# Substitutions in a minibinder against a bacterial CSD domain-containing protein

The target was a bacterial CSD domain-containing protein.

Target sequence: MKTGTVKHWNRQRGFGFIRTDQGEEFFAHATCLMLARDFLDVGEAVIFETEPSERGGERAINVELAG

Starting minibinder sequence: MKTLEEILDELEREIQEADFGSDVTEDIEDLFELIDRYEELEREAARGGGSEAERERVKRKIIRKLEKLLKKSENFSKEFRKVLEELLEYMKNQ

Backbone model:
């Protein structure tokens, strides 16, 4: 389980990036949000897990608001 | 002959498949903001409004950002580089 801050969110396209305090950045798609809404706002604190992507990167899953 | 939307869908798929450093994710963020602005200006033009000069300026900014990303691309997947090149060619032909 990881914590981070939303660095960018494009509502029109349904994705963004979450940055941890260790400097890692993870792609997050709207379909992986565990919220009533399908978007995040820049600056929101979140908790999430990661899973491997097909080409070896990691993406965020099970994203929830931390506060 | 791919549409802008088809190219952008491919780009989004390739972005989720890789890890990037924060300088690259910032460039990707900037790129999509410029593309969103470009599409807004195209919609305004279709309704008889908007600024042709501003649309051209935004197009040139997109081209420069893509060229910047491609210069950083030695560690990108072949698939990601290919879709960036496709978008660059698309924008140059607009």
């Amino acid at each position: 389980m990881k914590t981070g801050t939303v660095k960018h969110w494009n509502r029109q396209r349904g994705f963004g990036f979450i940055r941890t305090d260790q400097g890692e950045e993870f792609f997050a798609h709207a379909t992986c949000l565990m919220l009533a809404r399908d978007f995040l706002d820049v600056g929101e604190a979140v908790i999430f897990e990661t899973e491997p992507s097909e080409r070896g990167g990691e993406r965020a899953i099970n994203v929830e608001l931390a506060g | 002959m791919k549409t802008l939307e088809e190219i952008l869908d491919e780009l989004e798929r390739e972005i989720q498949e890789a890890d990037f450093g924060s300088d690259v994710t910032e460039d990707i963020e900037d790129l999509f903001e410029l593309i969103d602005r470009y599409e807004e200006l195209e919609r305004e033009a279709a309704r008889g409004g908007g600024s042709e000069a501003e649309r051209e300026r935004v197009k040139r900014k997109i081209i420069r950002k893509l060229e910047k990303l491609l210069k950083k691309s030695e560690n990108f997947s072949k698939e990601f580089r290919k879709v960036l090149e496709e978008l660059l060619e698309y924008m140059k032909n607009q």

Every structure and binding outcome described here came from computation, not from experiment.

## Binder helix 1 and its target contacts

The first candidate, E17L in binder helix 1, left predicted binding essentially unchanged. Binder E17 had rested against target S53, E54 and R55, hydrogen bonding to the backbone of the latter two while holding its negative charge close to that of E54. Leucine kept the packing and a backbone hydrogen bond with target G57, and its backbone also bonded to target S53. Losing the side-chain hydrogen bonds may have been offset by removing the charge repulsion. The starting design remained the baseline.

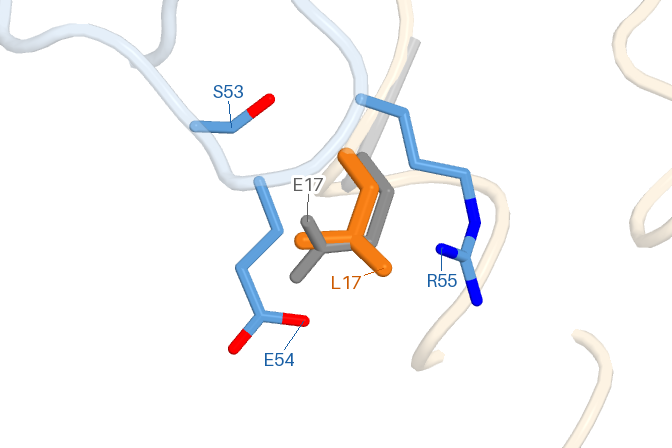
Binder substitution E17L beside target S53, E54 and R55, with the old side chain in gray, the new one in orange and target residues in blue. Here and below, any dashes link polar atoms that lie close in one sampled model; the discussion ignores those that don't recur across predictions.

E12D + E17R + E29D + F32W was strongly disfavored by the calculation. In the baseline, binder E12 and F32 both lay against target R13 and F15, binder E17 met target S53 to R55, and binder E29 touched target H8. The candidate could not be placed reliably on the target, so there were no new contacts to interpret and no single substitution to blame.

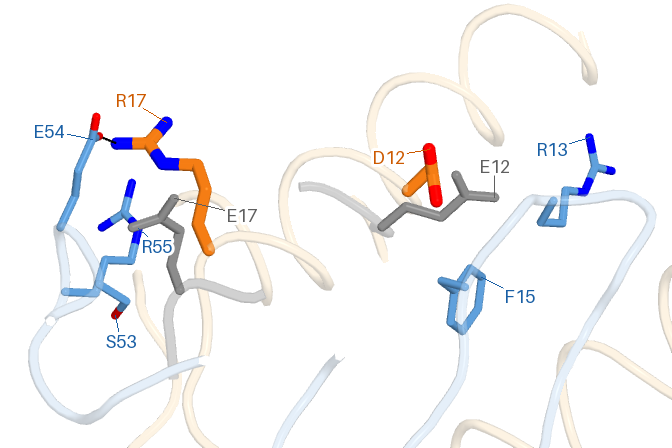
Binder E17R and E12D, shown with target R13, F15, S53, E54 and R55.

With E12D + E17R + F32M + E79R, predicted binding was sharply reduced. Again, no dependable bound arrangement emerged. Binder E79, in helix 4, had formed a salt bridge with target R55, and binder E17 had packed on the same residue. Arginines at both positions could plausibly have repelled it, although the other substitutions may also have contributed.

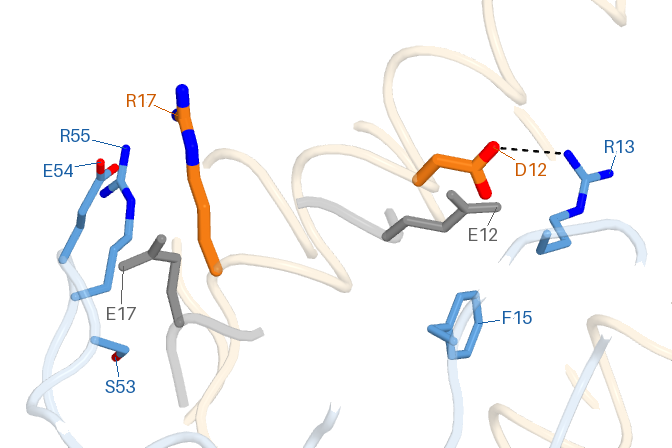
The E17R and E12D substitutions of this candidate, with target R13, F15 and S53 to R55.

The combination Q16E + E17L + E67K + E89N was predicted to be neutral. At binder position 16, glutamate stayed against target F27, packed on target R59 and replaced the glutamine's hydrogen bond to that arginine with a salt bridge. Binder L17 again lay along target S53 to R55, this time without the backbone bond to target G57. Binder positions 67 and 89 had no lasting target contact before or after. The new charge pair brought no net gain in this company, and the candidate was not kept.

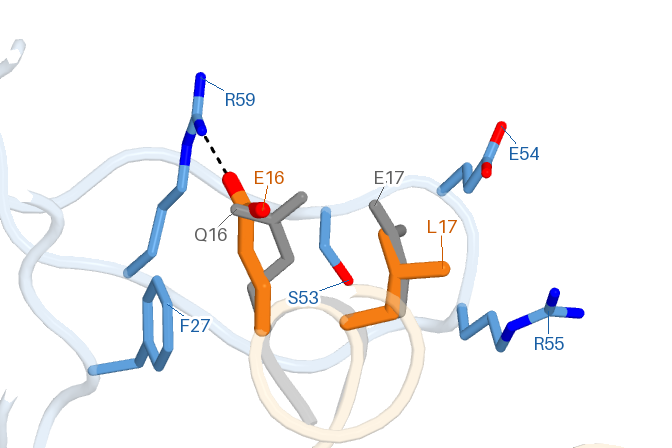
Binder E17L and Q16E among target F27, S53, E54, R55 and R59.

E12R came out about level with the baseline in the prediction. The charge reversal removed the packing and salt bridge with target R13, but the arginine still lay on target F15 and also reached target F27. Elsewhere, binder E33 gained a hydrogen bond to target H8, and binder E17 lost its backbone bond with target G57. The salt bridge from position 12 therefore appeared replaceable, perhaps because arginine's long side chain can also pack against aromatic rings.

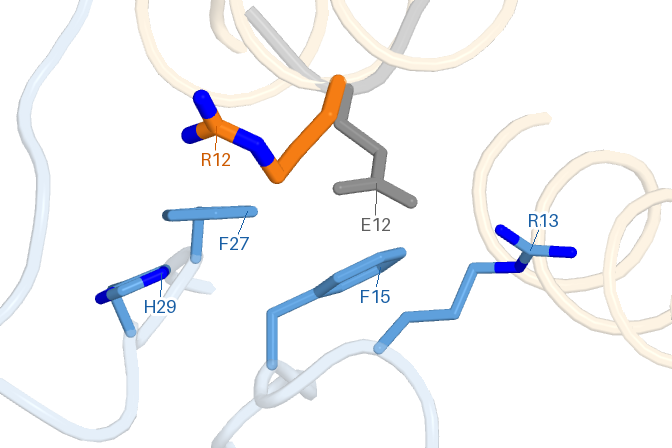
Binder E12R with target R13, F15, F27 and H29.

For L8I, the calculation showed no clear preference. Leucine and isoleucine both only grazed target R13, while binder I15 shifted from target F17 to target F15. A conservative change at the rim, accompanied by an exchange of one aromatic partner for another, seemed to matter little. The starting design was still the baseline.

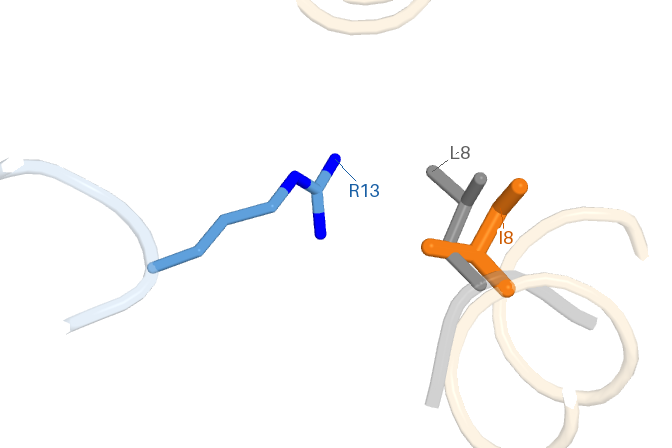
Binder L8I near target R13.

## Binder helix 2 and target residues H8 to F17

E29M, in binder helix 2, was predicted to boost binding greatly. Glutamate had touched only target H8, whereas methionine lay across target H8, W9, N10, F15, G16 and F17. This strand surface is rich in aromatic residues, and a flexible, nonpolar side chain probably suited it much better than a carboxylate, which is costly to remove from water.

The surrounding contacts adjusted as well. Binder I15 moved from target F17 to F15, binder E17 gained a hydrogen bond to target S53, and binder E12 gave up its packing and salt bridge with target R13. E29M was carried forward as the new baseline.

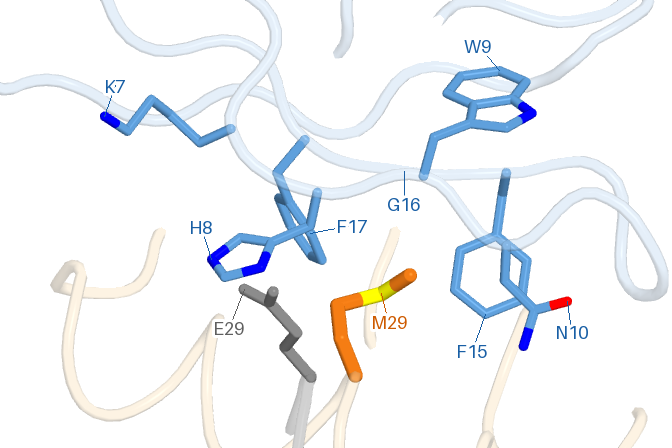
Binder E29M with target K7, H8, W9, N10, F15, G16 and F17.

On that background, D36S was predicted to diminish binding. Binder D36 had hydrogen bonded to target N10 and Q12, packed on Q12 and formed a salt bridge with target R13. Serine retained only the hydrogen bond to Q12. Target R13 also lost its salt bridge with binder E39 and paired instead with binder E5, D9 and E12 on helix 1. These replacements apparently did not make up for an aspartate that tied several neighboring target residues to helix 2, and D36 was retained.

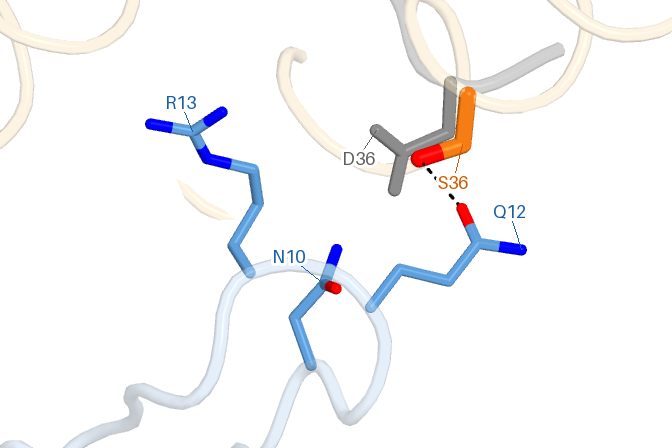
Binder D36S beside target N10, Q12 and R13.

## Around target F27 and the S53 to R59 hairpin

Q16S + R55K + F76L + S77P, all binder substitutions, came out ahead in the prediction. Only position 16 was in steady contact with the target: serine kept the packing on target F27 but lost the glutamine's hydrogen bond to target R59. Binder I15 also returned from target F15 to F17. The binder's own residue 55 lay in helix 3, and its residues 76 and 77 lay in a loop.

The contacts did not readily explain the gain. A smaller residue at position 16 might have eased the fit, or proline might have stiffened the binder loop, but none of these substitutions was examined alone. All four joined E29M in the baseline.

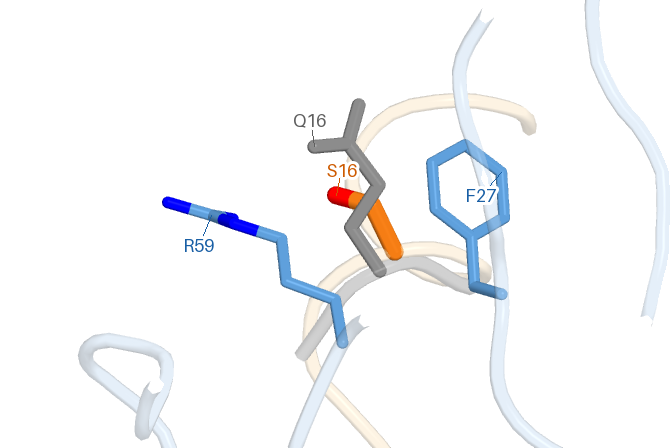
Binder Q16S with target F27 and R59.

The calculation disfavored E14W + E17Y + T25H + I35D. Binder W14 packed on target R55 where glutamate had formed a salt bridge. In this baseline, binder E17 had a salt bridge with target R59 and side-chain hydrogen bonds to target S53 and the backbone of E54 and R55. Tyrosine lost these, though it still packed on the hairpin and bonded to it through its backbone.

Binder H25 preserved the threonine's contacts with target F17 and E25, and binder D35 made no steady contact where isoleucine had brushed target R13. Binder D19 also let go of target G57 and E58. The thinner polar network along the hairpin was a plausible cause, but the loss could not be assigned to one substitution.

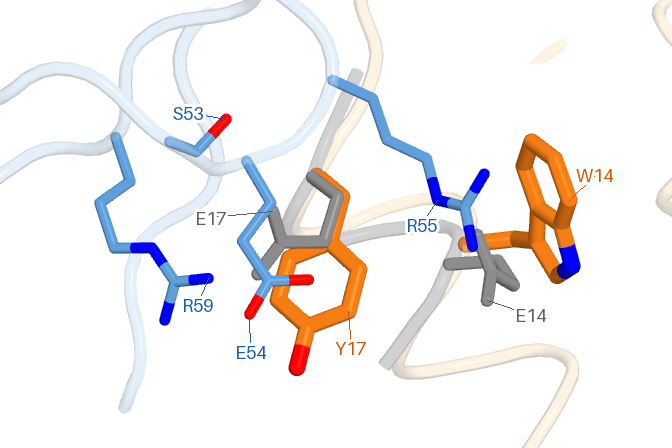
Binder E17Y and E14W alongside target S53, E54, R55 and R59.

## The target's strand face and its polar edges

Predicted binding was unchanged by T25I. Binder T25, in helix 2, had packed on target F17 and hydrogen bonded to target E25. Isoleucine, lacking a hydroxyl, instead packed on target H8, F17 and E25, while binder M29 lost contact with target G16. Broader nonpolar contact seemed to roughly balance these losses, and threonine stayed in the baseline.

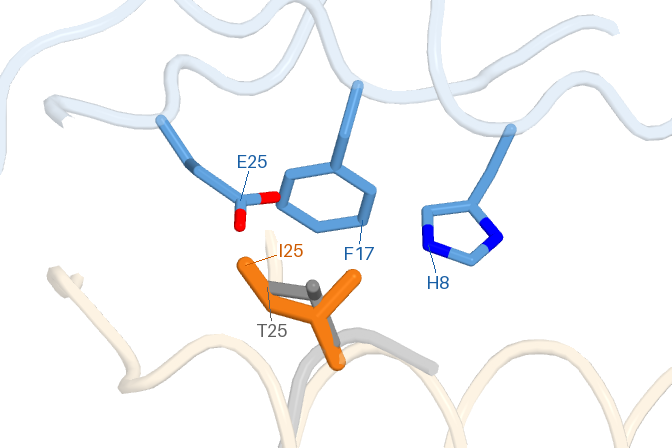
Binder T25I with target H8, F17 and E25.

The candidate E33N was neither favored nor disfavored by the calculation. Binder E33 had only skimmed target N10, and asparagine formed a hydrogen bond to it. Polar groups at an interface edge can often bond just as well to water, which may explain why the added contact made no clear difference.

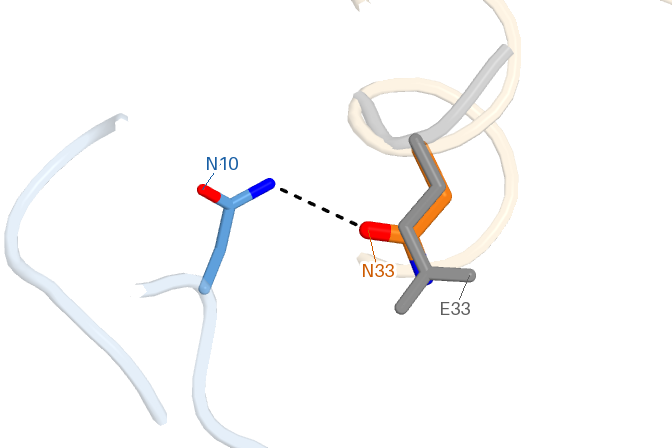
Binder E33N next to target N10.

L8E + D19E + E26Q + D36E came out behind in the prediction. Binder E19 kept the aspartate's contacts with target G57 and E58, and binder Q26 still touched target H8. Binder E36 retained the hydrogen bond to target N10 and the packing on Q12, but lost the hydrogen bond to Q12 and the salt bridge with target R13. That arginine paired with binder E8, D9 and E12 and no longer with binder E39. The salt bridge from binder E79 to target R55 disappeared too.

The switch of target R13 toward helix 1 resembled that seen with D36S. It suggested that the length of the aspartate mattered as well as its charge, although this combination did not isolate position 36.

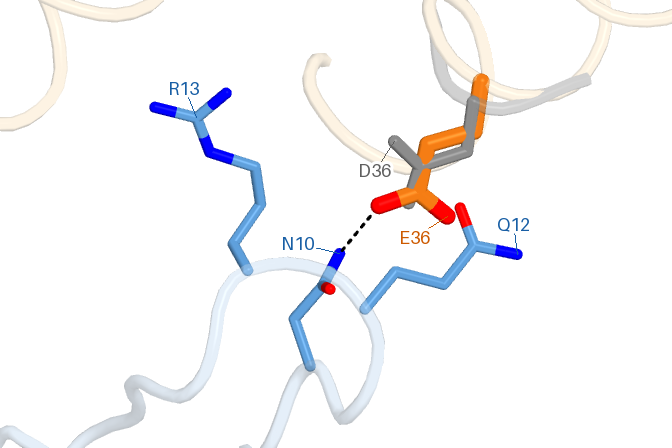
Binder D36E with target N10, Q12 and R13.

T25W was predicted to be highly deleterious. Tryptophan packed on target F17, E25 and F27 but lost the hydrogen bond to E25, and binder I15 shifted from target F17 to F15. Because isoleucine had lost the same hydrogen bond without penalty, bulk was the likelier problem. The large indole ring may have crowded an aromatic patch that binder I15 already occupied.

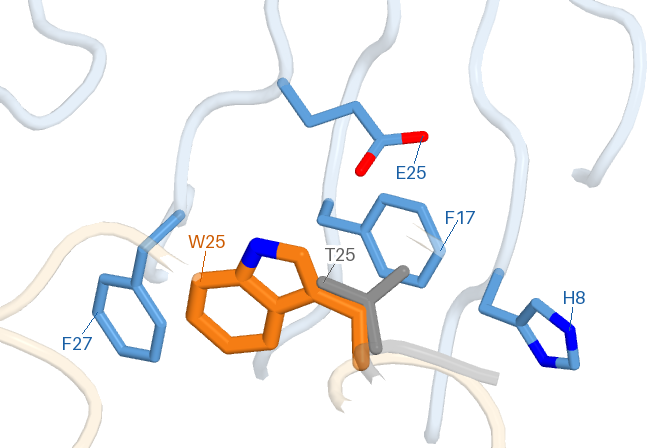
Binder T25W among target H8, F17, E25 and F27.

S16W + D19Y + E33A + E39K fell far behind the baseline in the prediction. Binder W16 extended beyond target F27 to H29, C32 and R59, and its backbone bonded to target S53. Binder Y19 packed on target E25 and G57 but lost the aspartate's hydrogen bond to the backbone of target E58. Between them, binder E17 lost its bonds to the backbone of target R55 and G57.

Binder A33 remained marginal to target N10, while binder K39 replaced a salt bridge to target R13 with a nearby positive charge. Disturbed hairpin contacts and charge repulsion could each have outweighed the added packing, and their shares could not be separated.

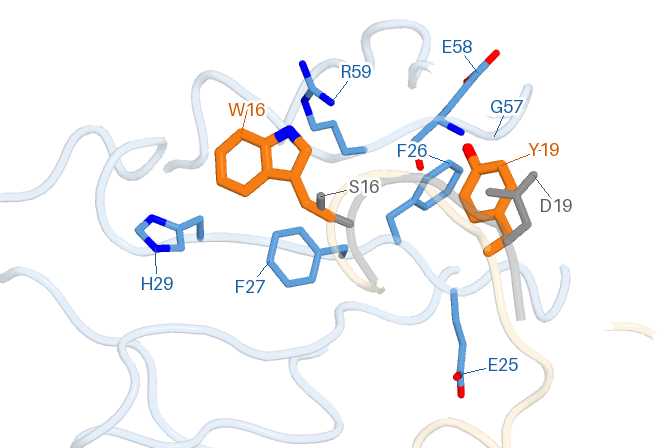
Binder S16W and D19Y with target E25, F26, F27, H29, G57, E58 and R59.

## The binder's framework and its contacts with target H8 and R13

R60K had a neutral predicted effect. Binder position 60, in helix 3, had no persistent contact with the target as either arginine or lysine. The substitution preserved the positive charge and left the interface contacts as they were, so the baseline stood.

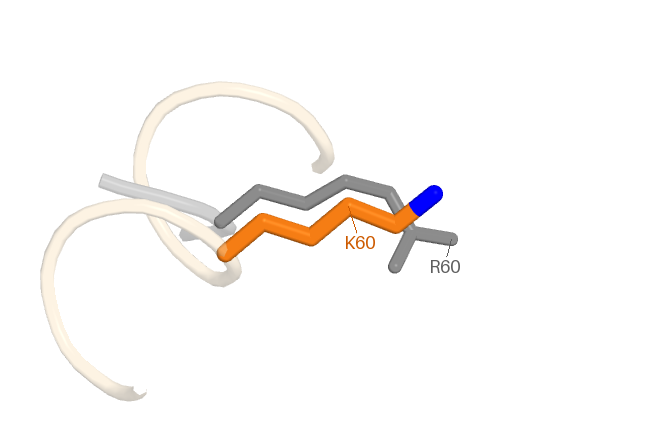
Binder R60K, with no target residue near enough to be drawn.

For I15V + M29Y + E39K + E79A, predicted binding was greatly reduced. Binder V15 still packed on target F17 and F27. Binder Y29 kept target H8, W9 and N10 but lost the methionine's contacts with F15, G16 and F17, perhaps because a rigid ring could not follow the surface as a flexible chain had. Binder K39 again placed a positive charge near target R13, binder A79 gave up the salt bridge to target R55, and binder E26 came away from target H8. With several regions altered at once, no single cause could be established.

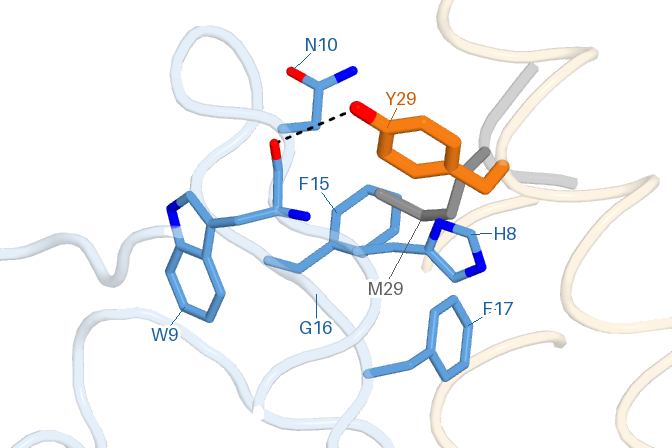
Binder M29Y with target H8, W9, N10, F15, G16 and F17.

E26K left predicted binding about where it had been. Glutamate and lysine at this helix 2 position both rested against target H8. That the charge could be reversed suggested a contact made largely by the hydrocarbon part of the side chain, or one that contributed little. The substitution was not adopted.

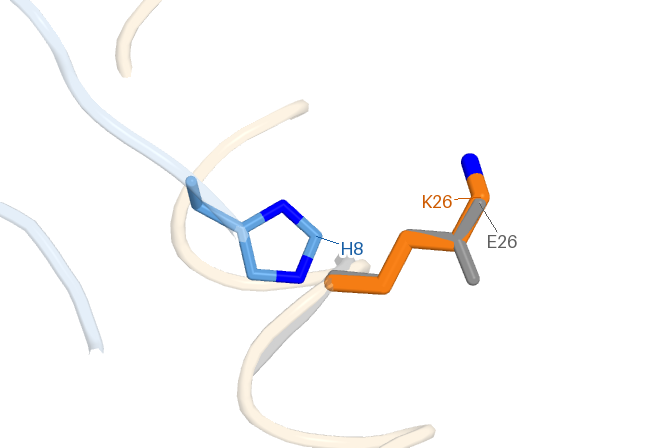
Binder E26K beside target H8.

E39Q was predicted to be neutral. Glutamine replaced the salt bridge to target R13 with a hydrogen bond, and binder E5 picked up a salt bridge with the same arginine. A negative charge at binder position 39 thus appeared dispensable. By inference, the earlier D36S penalty probably owed more to the aspartate's own contacts than to the accompanying loss of the E39 salt bridge.

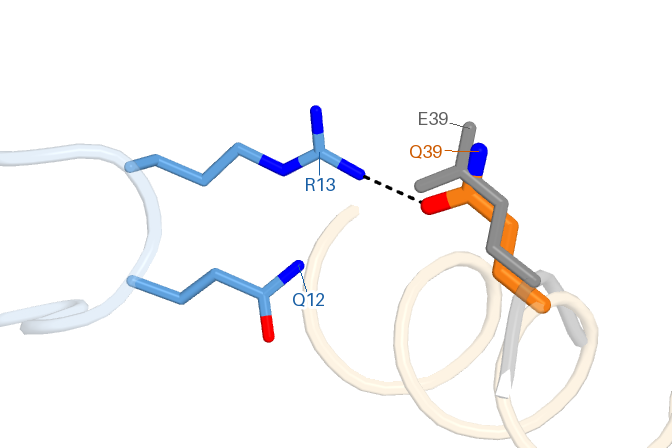
Binder E39Q with target Q12 and R13.

## The interface as a whole

The best design carried Q16S + E29M + R55K + F76L + S77P. The calculation strongly favored it over the starting design, and its interface was predicted with confidence.

Final minibinder sequence: MKTLEEILDELEREISEADFGSDVTEDIMDLFELIDRYEELEREAARGGGSEAEKERVKRKIIRKLEKLLKKSENLPKEFRKVLEELLEYMKNQ

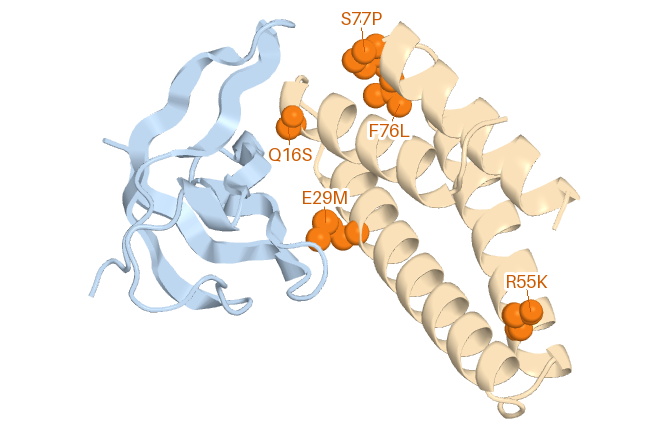
The whole final complex, with the target in pale blue, the binder in pale orange and the side chains that differ from the start as orange spheres.

The predictions favored, above all, nonpolar coverage of the target's aromatic strand face. Methionine at binder position 29, spanning target H8 to N10 and F15 to F17, gave the only gain traceable to a single substitution. Glutamate covered less of that surface, as did tyrosine in a disfavored combination. Binder I15, on target F17 and F27, and binder F32, on target R13 and F15, extended the patch. Binder position 25 accepted threonine or isoleucine, but not tryptophan. Serine at binder position 16 belonged to a favored combination, though its own contribution remained unknown.

On either side of this patch, the favored designs met the target's arginine-bearing loops with acidic residues. Aspartate at binder position 36, linking target N10, Q12 and R13, had the most direct support, while position 39 could be glutamate or glutamine. Binder E14, E17, D19 and E79 held the target hairpin from S53 to R59 through salt bridges and hydrogen bonds, although leucine was tolerated at position 17 in the starting design. Binder positions 8, 12, 26, 33 and 60 were indifferent to the single substitutions tried there.

The predictions argued against a very bulky residue at binder position 25 and against trimming binder D36 to serine. Less directly, since the evidence came from combinations, they warned against positive charges at binder positions 17, 39 and 79 and against large aromatic residues along the target hairpin. Extra contacts did not by themselves improve predicted binding, and the clearest gain came from a flexible, nonpolar side chain that covered the aromatic surface while leaving most of the surrounding polar contacts in place.